# Mutating a nanobody against an HMA domain-containing protein

Target, an HMA domain-containing protein (possibly a single domain of it): MKNIILILMVSFLGLSMNAQEVKKNKNAQYTIEVNGNCKQCQKRIQKAALSVSGVKQASWSIETHRLKFILNEEKNTVVNVEKAIAKVGHDTEAVKANINDYDNLHTCCKYER

Starting nanobody, numbered sequentially along the chain: QVQLQESGGGLVQPGGSLRLSCAASGFTFSIAYMYWVRQAPGEGREWVSVITARSGSTYYADSVKGRFTIARDNVKNTLYLLMDSLKSDDTAVYYCAALAPAPGSPEYYYHWGQGTQVTVSS

A model of the two together, with the target as the first chain:
């Protein structure tokens, strides 16, 4: 009887400690580098980021080349946001645009890569 | 000061296996999203795999699904990539990256390692 009670108490405490799951952030904030050089780039990058399910806000700075965005981590990952931006010709910090997508940019939008 | 140091690269024959390690310090490892990204000669960076914060979900590029396994050890602050059935197309420098908050900020930023060379010789 005493040993059963002790085992159950230890198991219950262990379950409580192990039951604490990683909580996904519905409003996770990110700042990543995205290549580009102009106002048309800004519109394209922001549109591509916002097209990804779970992205709530996206703002890319021409001056800093940084994209700030808010992502619901329950719906998507940062890598999928980066893939969407790369697909429209803009290199991101972790995902580089393929050469065909980069080459499809207007001449004025071709950043150095 | 954030530090990421990759190791375990080398020369291997097609069909072979390697295990990459990334030792991390200078940030709270358990809350970071941890990545493997590779760069082949003359190519841009290619995302390979991510493991979310703590012991979260794993995701893989289509080119490596079923062959590569990402894992993390939050006690040792170490990220792993287990690579099986290696092909010549897997030849690249493999970078460890951490997406983690800057000190005093809730915003996540990338932090990059120096890379480790993997060569699959056909």
């Amino acid at each position: 009887m005493k040993n059963i009670i002790l085992i159950l108490m230890v198991s219950f405490l262990g379950l409580s400690m192990n039951a604490q799951e990683v909580k996904k952030n519905k409003n996770a904030q990110y700042t990543i580098e995205v290549n580009g050089n102009c106002k048309q780039c800004q519109k394209r990058i922001q549109k591509a980021a916002l097209s990804v399910s779970g992205v709530k806000q996206a703002s890319w700075s021409i001056e800093t080349h940084r994209l700030k965005f808010i992502l619901n981590e329950e719906k998507n990952t940062v890598v999928n946001v980066e893939k969407a931006i790369a697909k429209v010709g803009h290199d991101t910090e972790a995902v580089k645009a393929n050469i065909n997508d980069y080459d499809n940019l207007h001449t004025c939008c071709k950043y150095e890569r | 000061q954030v530090q990421l140091q990759e190791s375990g690269g080398g020369l291997v024959q097609p069909g072979g296996s390697l295990r990459l390690s990334c030792a991390a310090s200078g940030f709270t490892f358990s809350i970071a999203y941890m990545y493997w990204v590779r760069q082949a000669p003359g190519e841009g960076r290619e995302w390979v795999s991510v493991i979310t914060a703590r012991s979260g979900s794993t995701y893989y590029a289509d080119s490596v699904k079923g062959r590569f396994t990402i894992a993390r050890d939050n006690v040792k602050n170490t990220l792993y990539l287990l690579m099986d059935s290696l092909k010549s197309d897997d030849t690249a420098v493999y970078y460890c990256a951490a997406l983690a908050p800057a000190p005093g900020s809730p915003e996540y930023y990338y932090h990059w390692g120096q890379g480790t060379q993997v060569t699959v010789s056909s």

None of these binders has been made or assayed, so every structure and binding effect here is a prediction.

1. Judged against the parent sequence, initially the starting nanobody, the Glu107→Pro variant's predicted hold on the target is neither firmer nor looser. In CDR3, Glu107 forms a hydrogen bond with target Thr31 and a salt bridge with target Lys68. Proline can make neither and instead rests against target Gln29 and Tyr30, with a shift in the binding pose. The new packing may roughly offset the lost polar contacts. The mutation is not kept.

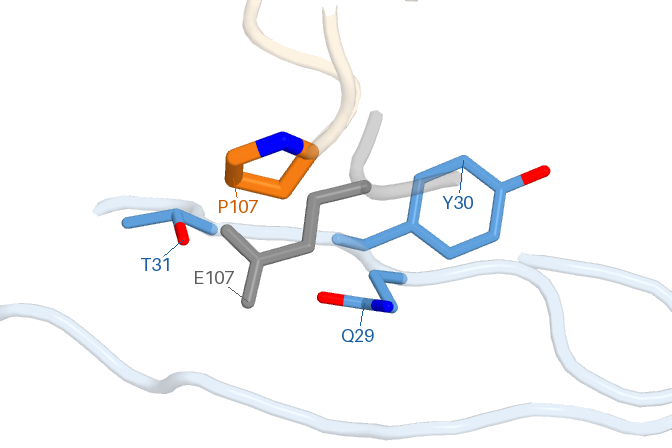
Glu107→Pro near target Gln29, Tyr30 and Thr31, with the old binder laid onto the new pose, the old side chain gray, the new one orange and target residues blue. In every panel, a dashed line is a polar contact in that particular model; some don't hold up in repeat predictions, and the text doesn't count them.

2. If Arg54→Trp is applied to the binder, binding is expected to stay flat. This CDR2 arginine lies against target Val22, and tryptophan keeps that contact while also reaching target Ala19. A little more nonpolar contact seems to offer no net benefit, so Arg54 stays.

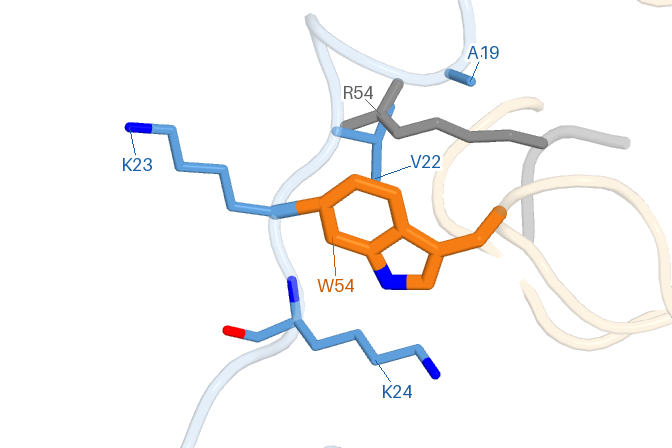
Arg54→Trp beside target Ala19, Val22, Lys23 and Lys24, with the old binder laid onto the new pose.

3. Tyr33→Asn is predicted to make the nanobody bind no differently. Tyr33, in CDR1, hydrogen-bonds to target Glu73, whereas the shorter asparagine finds no consistent partner. Elsewhere, binder Glu107 gains packing against target Gln29, which may help compensate. The parent sequence is unchanged.

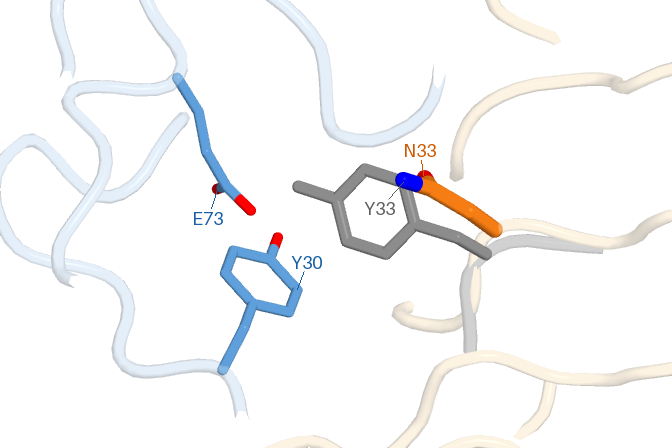
Tyr33→Asn with target Tyr30 and Glu73.

4. Consider Tyr35→Phe. Relative to the parent sequence, the computed affinity is neither raised nor lowered. The CDR1 tyrosine only grazes target Val78 and Val79, in a helix, and phenylalanine settles against Val79. With the ring preserved, the hydroxyl appears dispensable at this stage, but removing it earns nothing and Tyr35 remains.

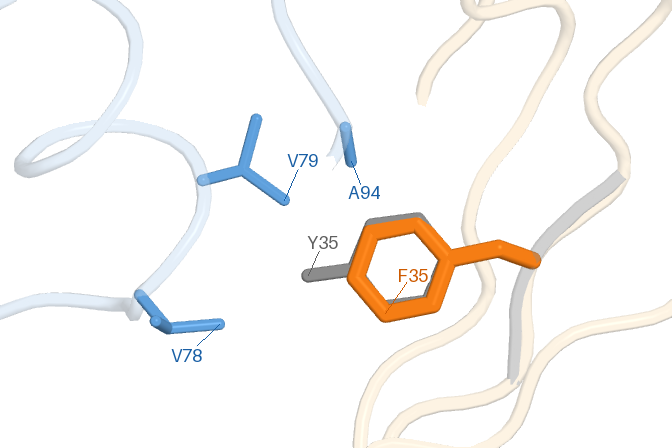
Tyr35→Phe near target Val78, Val79 and Ala94, with the old binder laid onto the new pose.

5. Carrying Tyr33→Trp, the modelled complex appears far less stable than that of the parent sequence. Tyrosine offers a hydrogen bond to target Glu73, but with tryptophan the nanobody cannot be placed reliably, so there are no new contacts to interpret. The bulkier ring system may not fit the available space. The variant is dropped.

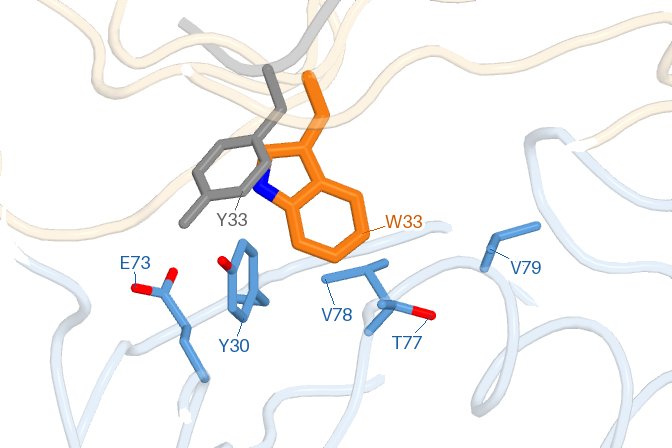
Tyr33→Trp among target Tyr30, Glu73, Thr77, Val78 and Val79.

6. Compared with the parent sequence, the Tyr110→Trp variant has a much looser predicted hold on the target. Tyr110 of CDR3 sits against target Ile32, Glu82, Glu93 and Ala94 and hydrogen-bonds to Glu82. The variant has no dependable binding mode. A side chain already so closely surrounded plausibly has little room to grow, and the mutation is discarded.

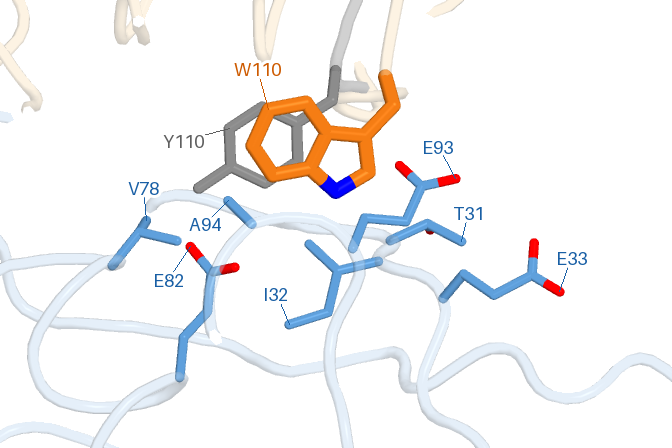
Tyr110→Trp amid target residues including Ile32, Glu82, Glu93 and Ala94.

7. With Glu107→Thr applied, predicted binding goes up. The binder gives up the hydrogen bond to target Thr31 and the salt bridge to target Lys68, and threonine packs against Gln29 and Tyr30 on the target's strand. Proline reaches the same residues without benefit, so those contacts alone do not explain the gain. Threonine may supply the packing without proline's backbone restriction or its accompanying shift in pose. This variant becomes the parent sequence.

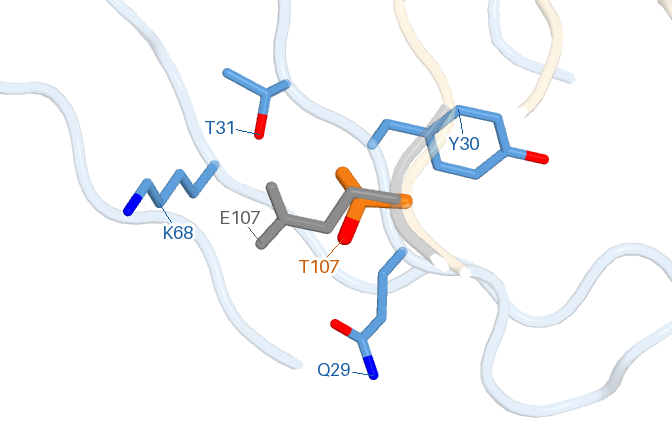
Glu107→Thr with target Gln29, Tyr30, Thr31 and Lys68.

8. Tyr35→Asp is predicted to make the nanobody bind far worse. In the current parent sequence, Tyr35 leans on target Ala94, while the aspartate variant yields no trustworthy arrangement of the complex. Since phenylalanine is tolerated in the starting nanobody, likely causes are the loss of the ring and the arrival of a negative charge near target Glu82. Tyr35 is retained.

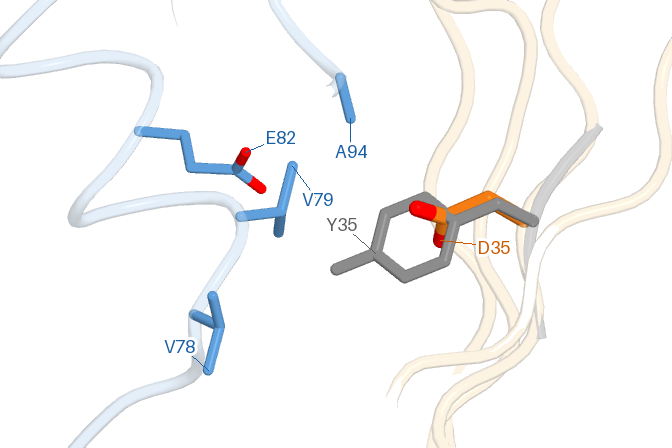
Tyr35→Asp near target Val78, Val79, Glu82 and Ala94, with the variant laid onto the earlier design's pose.

9. Take Tyr33→Leu. Relative to the parent sequence, the modelled affinity is lowered. Tyr33 now rests on target Thr77, and leucine keeps no lasting contact, although binder Thr107 picks up packing against target Thr31. Asparagine also loses contact in variant 3, yet at no cost, so the tyrosine may matter more in the present background. Leucine is not carried forward.

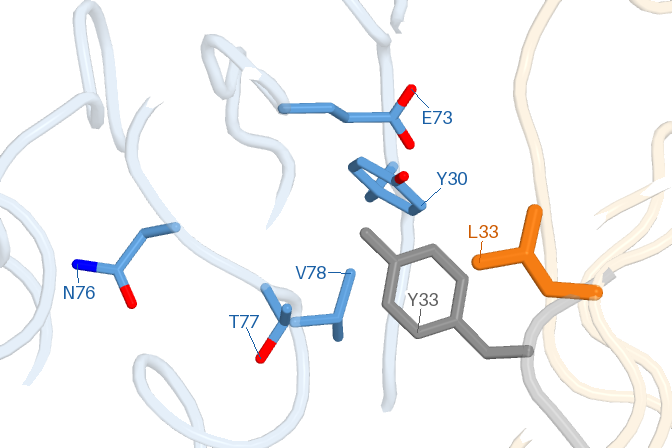
Tyr33→Leu with target Tyr30, Glu73, Asn76, Thr77 and Val78.

10. With Val50→Ile, the computed complex appears more stable than that of the parent sequence. Both side chains at this CDR2 position touch target Val79, but isoleucine is larger by one carbon. Further packing appears around it: binder Tyr33 meets target Tyr30, binder Tyr35 meets target Glu82, and binder Thr52 meets target Thr77. The modest extra bulk probably seats this face of the nanobody more snugly on the helix. Ile50 joins Thr107 in the parent sequence.

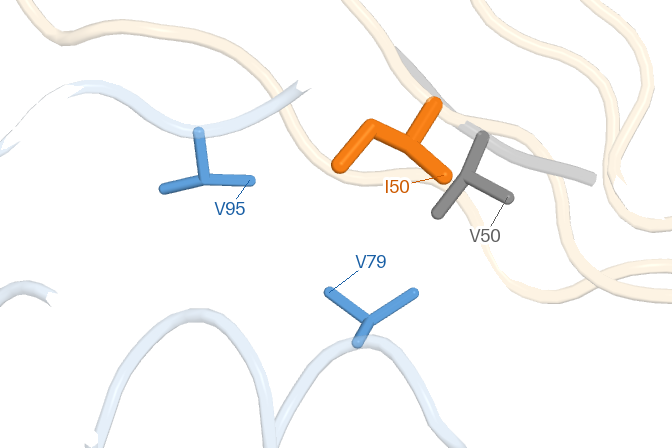
Val50→Ile beside target Val79 and Val95.

11. Judged against the new parent sequence, the Thr107→Ser variant's predicted grip is looser. Serine still touches target Gln29 and hydrogen-bonds to both the backbone and side chain of target Thr31, but it loses target Tyr30. Binder Ile31, Tyr35 and Thr52 also lose their packing with target Val22, Glu82 and Thr77, respectively. The fit provided by threonine's methyl group seems worth more than the added hydrogen bonds, and Thr107 stays.

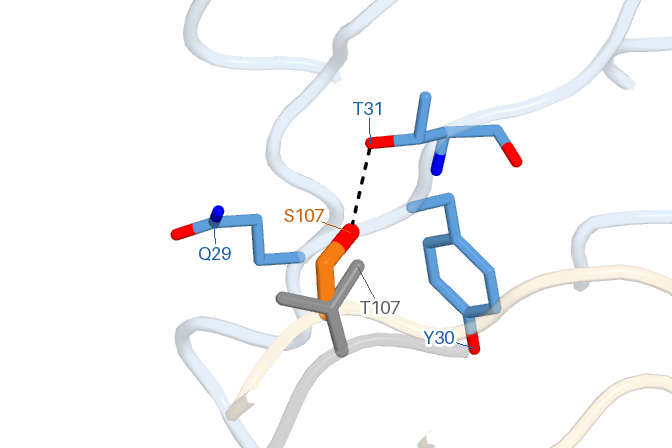
Thr107→Ser alongside target Gln29, Tyr30 and Thr31.

12. If Arg54→Glu is introduced, binding is expected to go down. Arg54 does more now than in the starting nanobody: it hydrogen-bonds to the backbone of target Val22 and Lys23, lies along Lys24 and forms a salt bridge with Glu73. Glutamate holds on to none of these, as one would expect of a side chain that cannot donate to backbone carbonyls or pair with another negative charge. Binder Ile31 also parts from target Val22, and binder Tyr33 from target Tyr30 and Val78. The mutation is rejected.

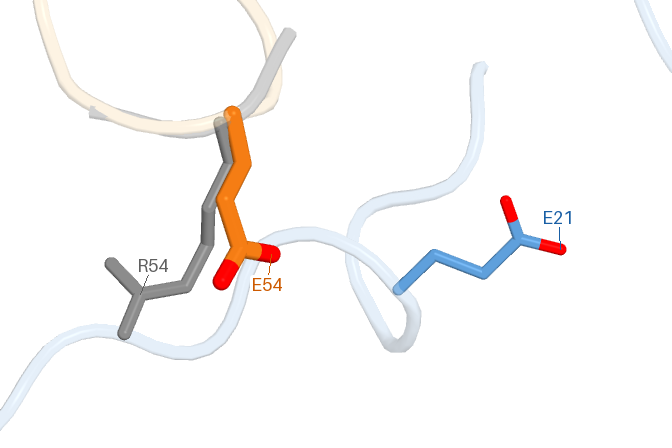
Arg54→Glu near target Glu21, with the old binder laid onto the new pose.

13. Pro106→Tyr makes the nanobody bind worse in the prediction. Either residue at this CDR3 position merely brushes target Gln29, so the direct contacts do not explain the result. Farther away, packing is lost between binder Tyr35 and target Glu82 and between framework Trp47 and target Lys83. Proline may help by shaping the loop, and it is kept.

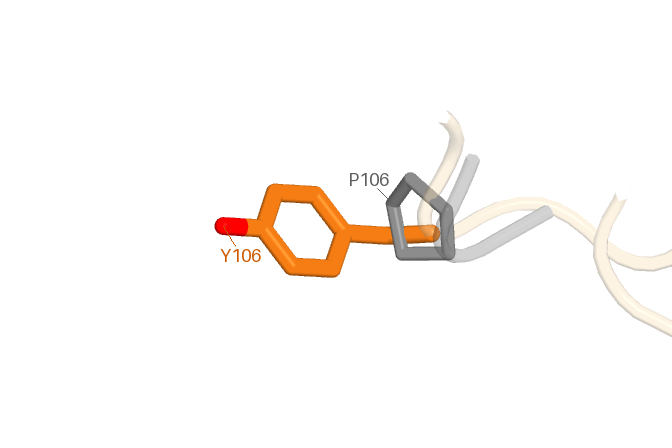
Pro106→Tyr, with no target residue close enough to be drawn.

14. Consider Tyr33→Lys. Against the parent sequence, the computed affinity is lowered. Tyr33 packs with target Tyr30 and Val78 while hydrogen-bonding to Glu73. Lysine substitutes a hydrogen bond to Tyr30 and a salt bridge to Glu73. Binder Trp47, Arg54 and Tyr110 gain packing with target Val79, Val22 and Glu82, respectively, but binder Ile31 loses target Val22, and binder Tyr35 loses its hydrogen bond and packing with target Glu82. Complementary charge apparently cannot replace the ring in this background, so Tyr33 remains.

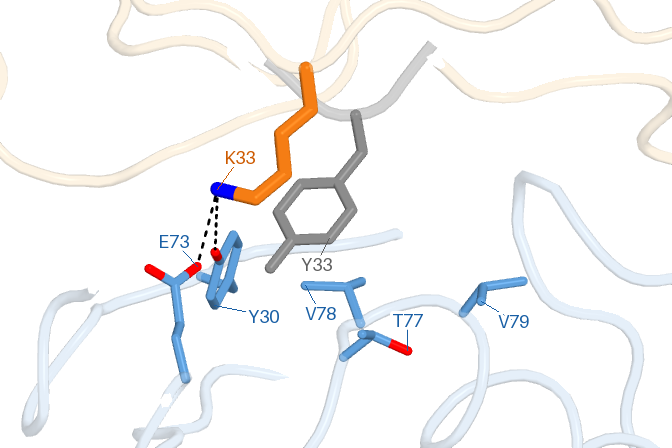
Tyr33→Lys among target Tyr30, Glu73, Thr77, Val78 and Val79.

15. Carrying Tyr108→Gln, the modelled complex appears about as stable as that of the parent sequence. With either residue, this CDR3 position pairs backbone to backbone with target Gln29 and Thr31 and rests on Tyr30. Such strand pairing needs no particular side chain, which probably explains the tolerance. Elsewhere, binder Thr107 gains hydrogen bonds to the target strand's backbone and binder Arg54 gains packing with target Val22, while binder Ile31, Tyr33 and Tyr35 each lose some packing. The mutation is not adopted.

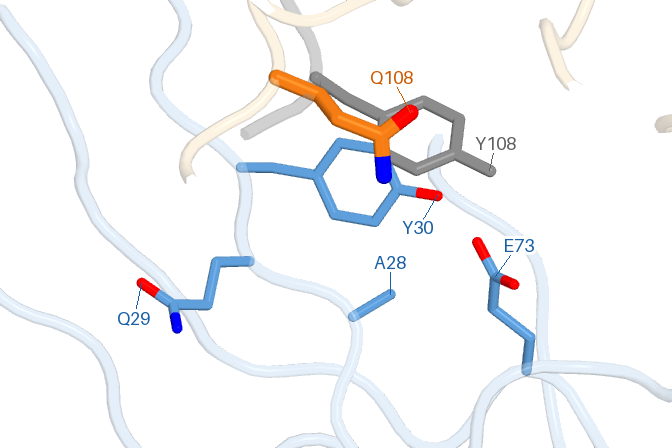
Tyr108→Gln with target Ala28, Gln29, Tyr30 and Glu73.

16. Set against the parent sequence, the Tyr110→Phe variant's predicted hold on the target is far firmer. Phenylalanine preserves the packing with target Ile32, Glu93 and Ala94 and sheds only the hydrogen bond to Glu82. No new contact accounts for so large a gain. One possibility is that the hydroxyl costs more in crowding or lost hydration than its hydrogen bond repays, and a tight site would also fit tryptophan's poor showing. Phe110 enters the parent sequence.

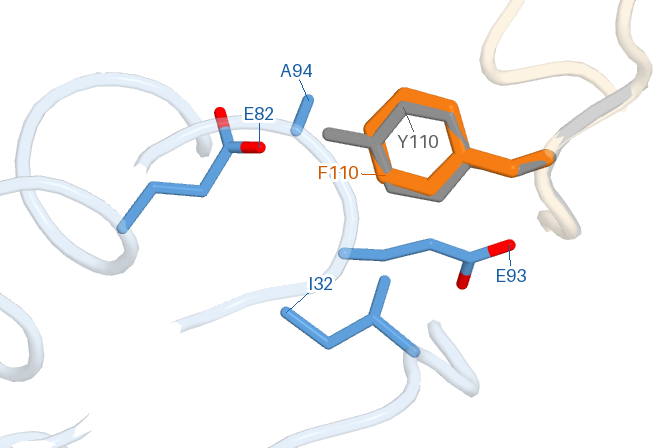
Tyr110→Phe amid target Ile32, Glu82, Glu93 and Ala94.

17. When Arg54→Gln is applied, predicted binding goes down. Glutamine only rests against target Val22, giving up arginine's hydrogen bonds to the loop backbone, its contact with Lys24 and its salt bridge with Glu73. Binder Ile31 and Thr52 also lose touch with target Val22 and Thr77, respectively. Because a neutral replacement suffers as well as an acidic one, arginine's reach and positive charge both seem useful once it engages these loops. Arg54 is retained.

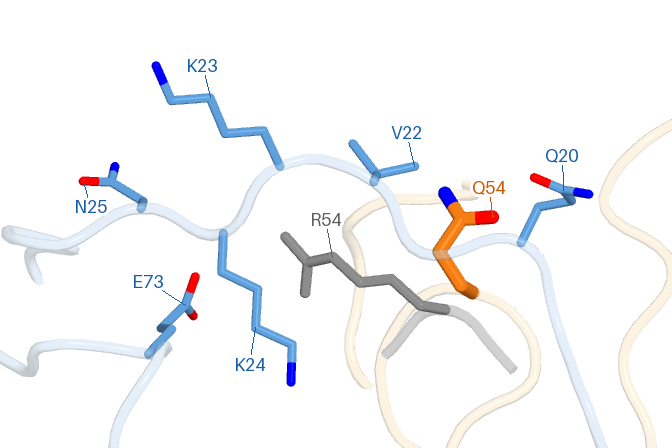
Arg54→Gln near target Gln20, Val22, Lys23, Lys24, Asn25 and Glu73.

18. Ser55→Asn is predicted to leave the nanobody binding no differently. Neither side chain at this CDR2 position makes a persistent contact with the target, which likely explains why the exchange matters so little even next to binder Arg54. The parent sequence keeps Ser55.

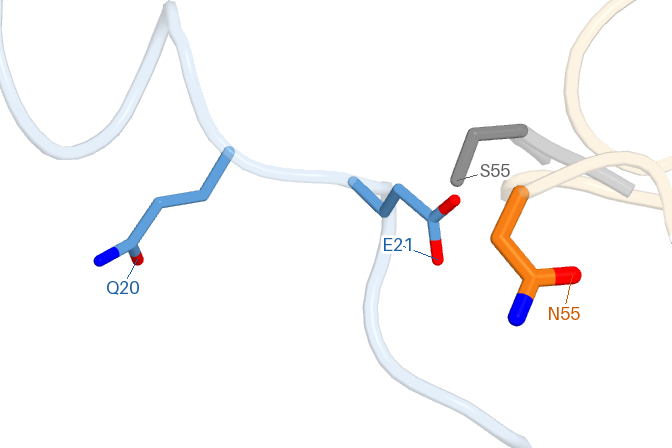
Ser55→Asn with target Gln20 and Glu21.

The best design overall carries Val50→Ile, Glu107→Thr and Tyr110→Phe, and it is predicted to bind far better than the starting nanobody, with a confidently modelled interface.

Final sequence: QVQLQESGGGLVQPGGSLRLSCAASGFTFSIAYMYWVRQAPGEGREWVSIITARSGSTYYADSVKGRFTIARDNVKNTLYLLMDSLKSDDTAVYYCAALAPAPGSPTYYFHWGQGTQVTVSS

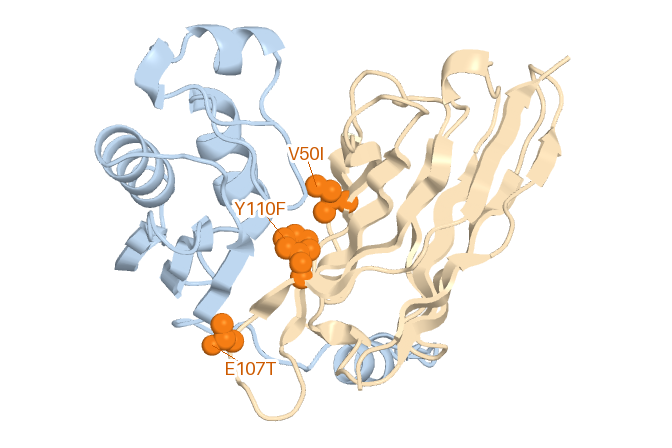
The whole final complex, with the target pale blue, the binder pale orange and the side chains of Ile50, Thr107 and Phe110 as orange spheres.

Against this target, the predictions favor a CDR3 that runs along the strand from target Gln29 to Ile32. Binder position 108 supplies the backbone pairing and accepts tyrosine or glutamine. Position 107 does best with threonine, which packs against target Gln29 and Tyr30. Position 110 prefers phenylalanine's plain aromatic ring against target Ile32, Glu93 and Ala94. Binder Leu99, Tyr109 and Trp112 add contacts, although no variant tests them.

Around the target helix, the predictions favor isoleucine at binder position 50 against target Val79, an aromatic ring at 35 near target Glu82 and Ala94, and tyrosine at 33, which combines ring packing with a hydrogen bond to target Glu73. Binder Trp47, Thr52 and Tyr59, also unvaried, complete this face. At 54, the improved designs favor arginine, which links the backbone of target Val22 and Lys23 with target Glu73.

The predictions argue most strongly against tryptophan at binder positions 33 and 110 and aspartate at 35. They also disfavor leucine or lysine at 33, glutamate or glutamine at 54, tyrosine in place of Pro106, and serine at 107. In these models, a side chain of well-matched size and shape often counts for more than an added hydrogen bond or salt bridge.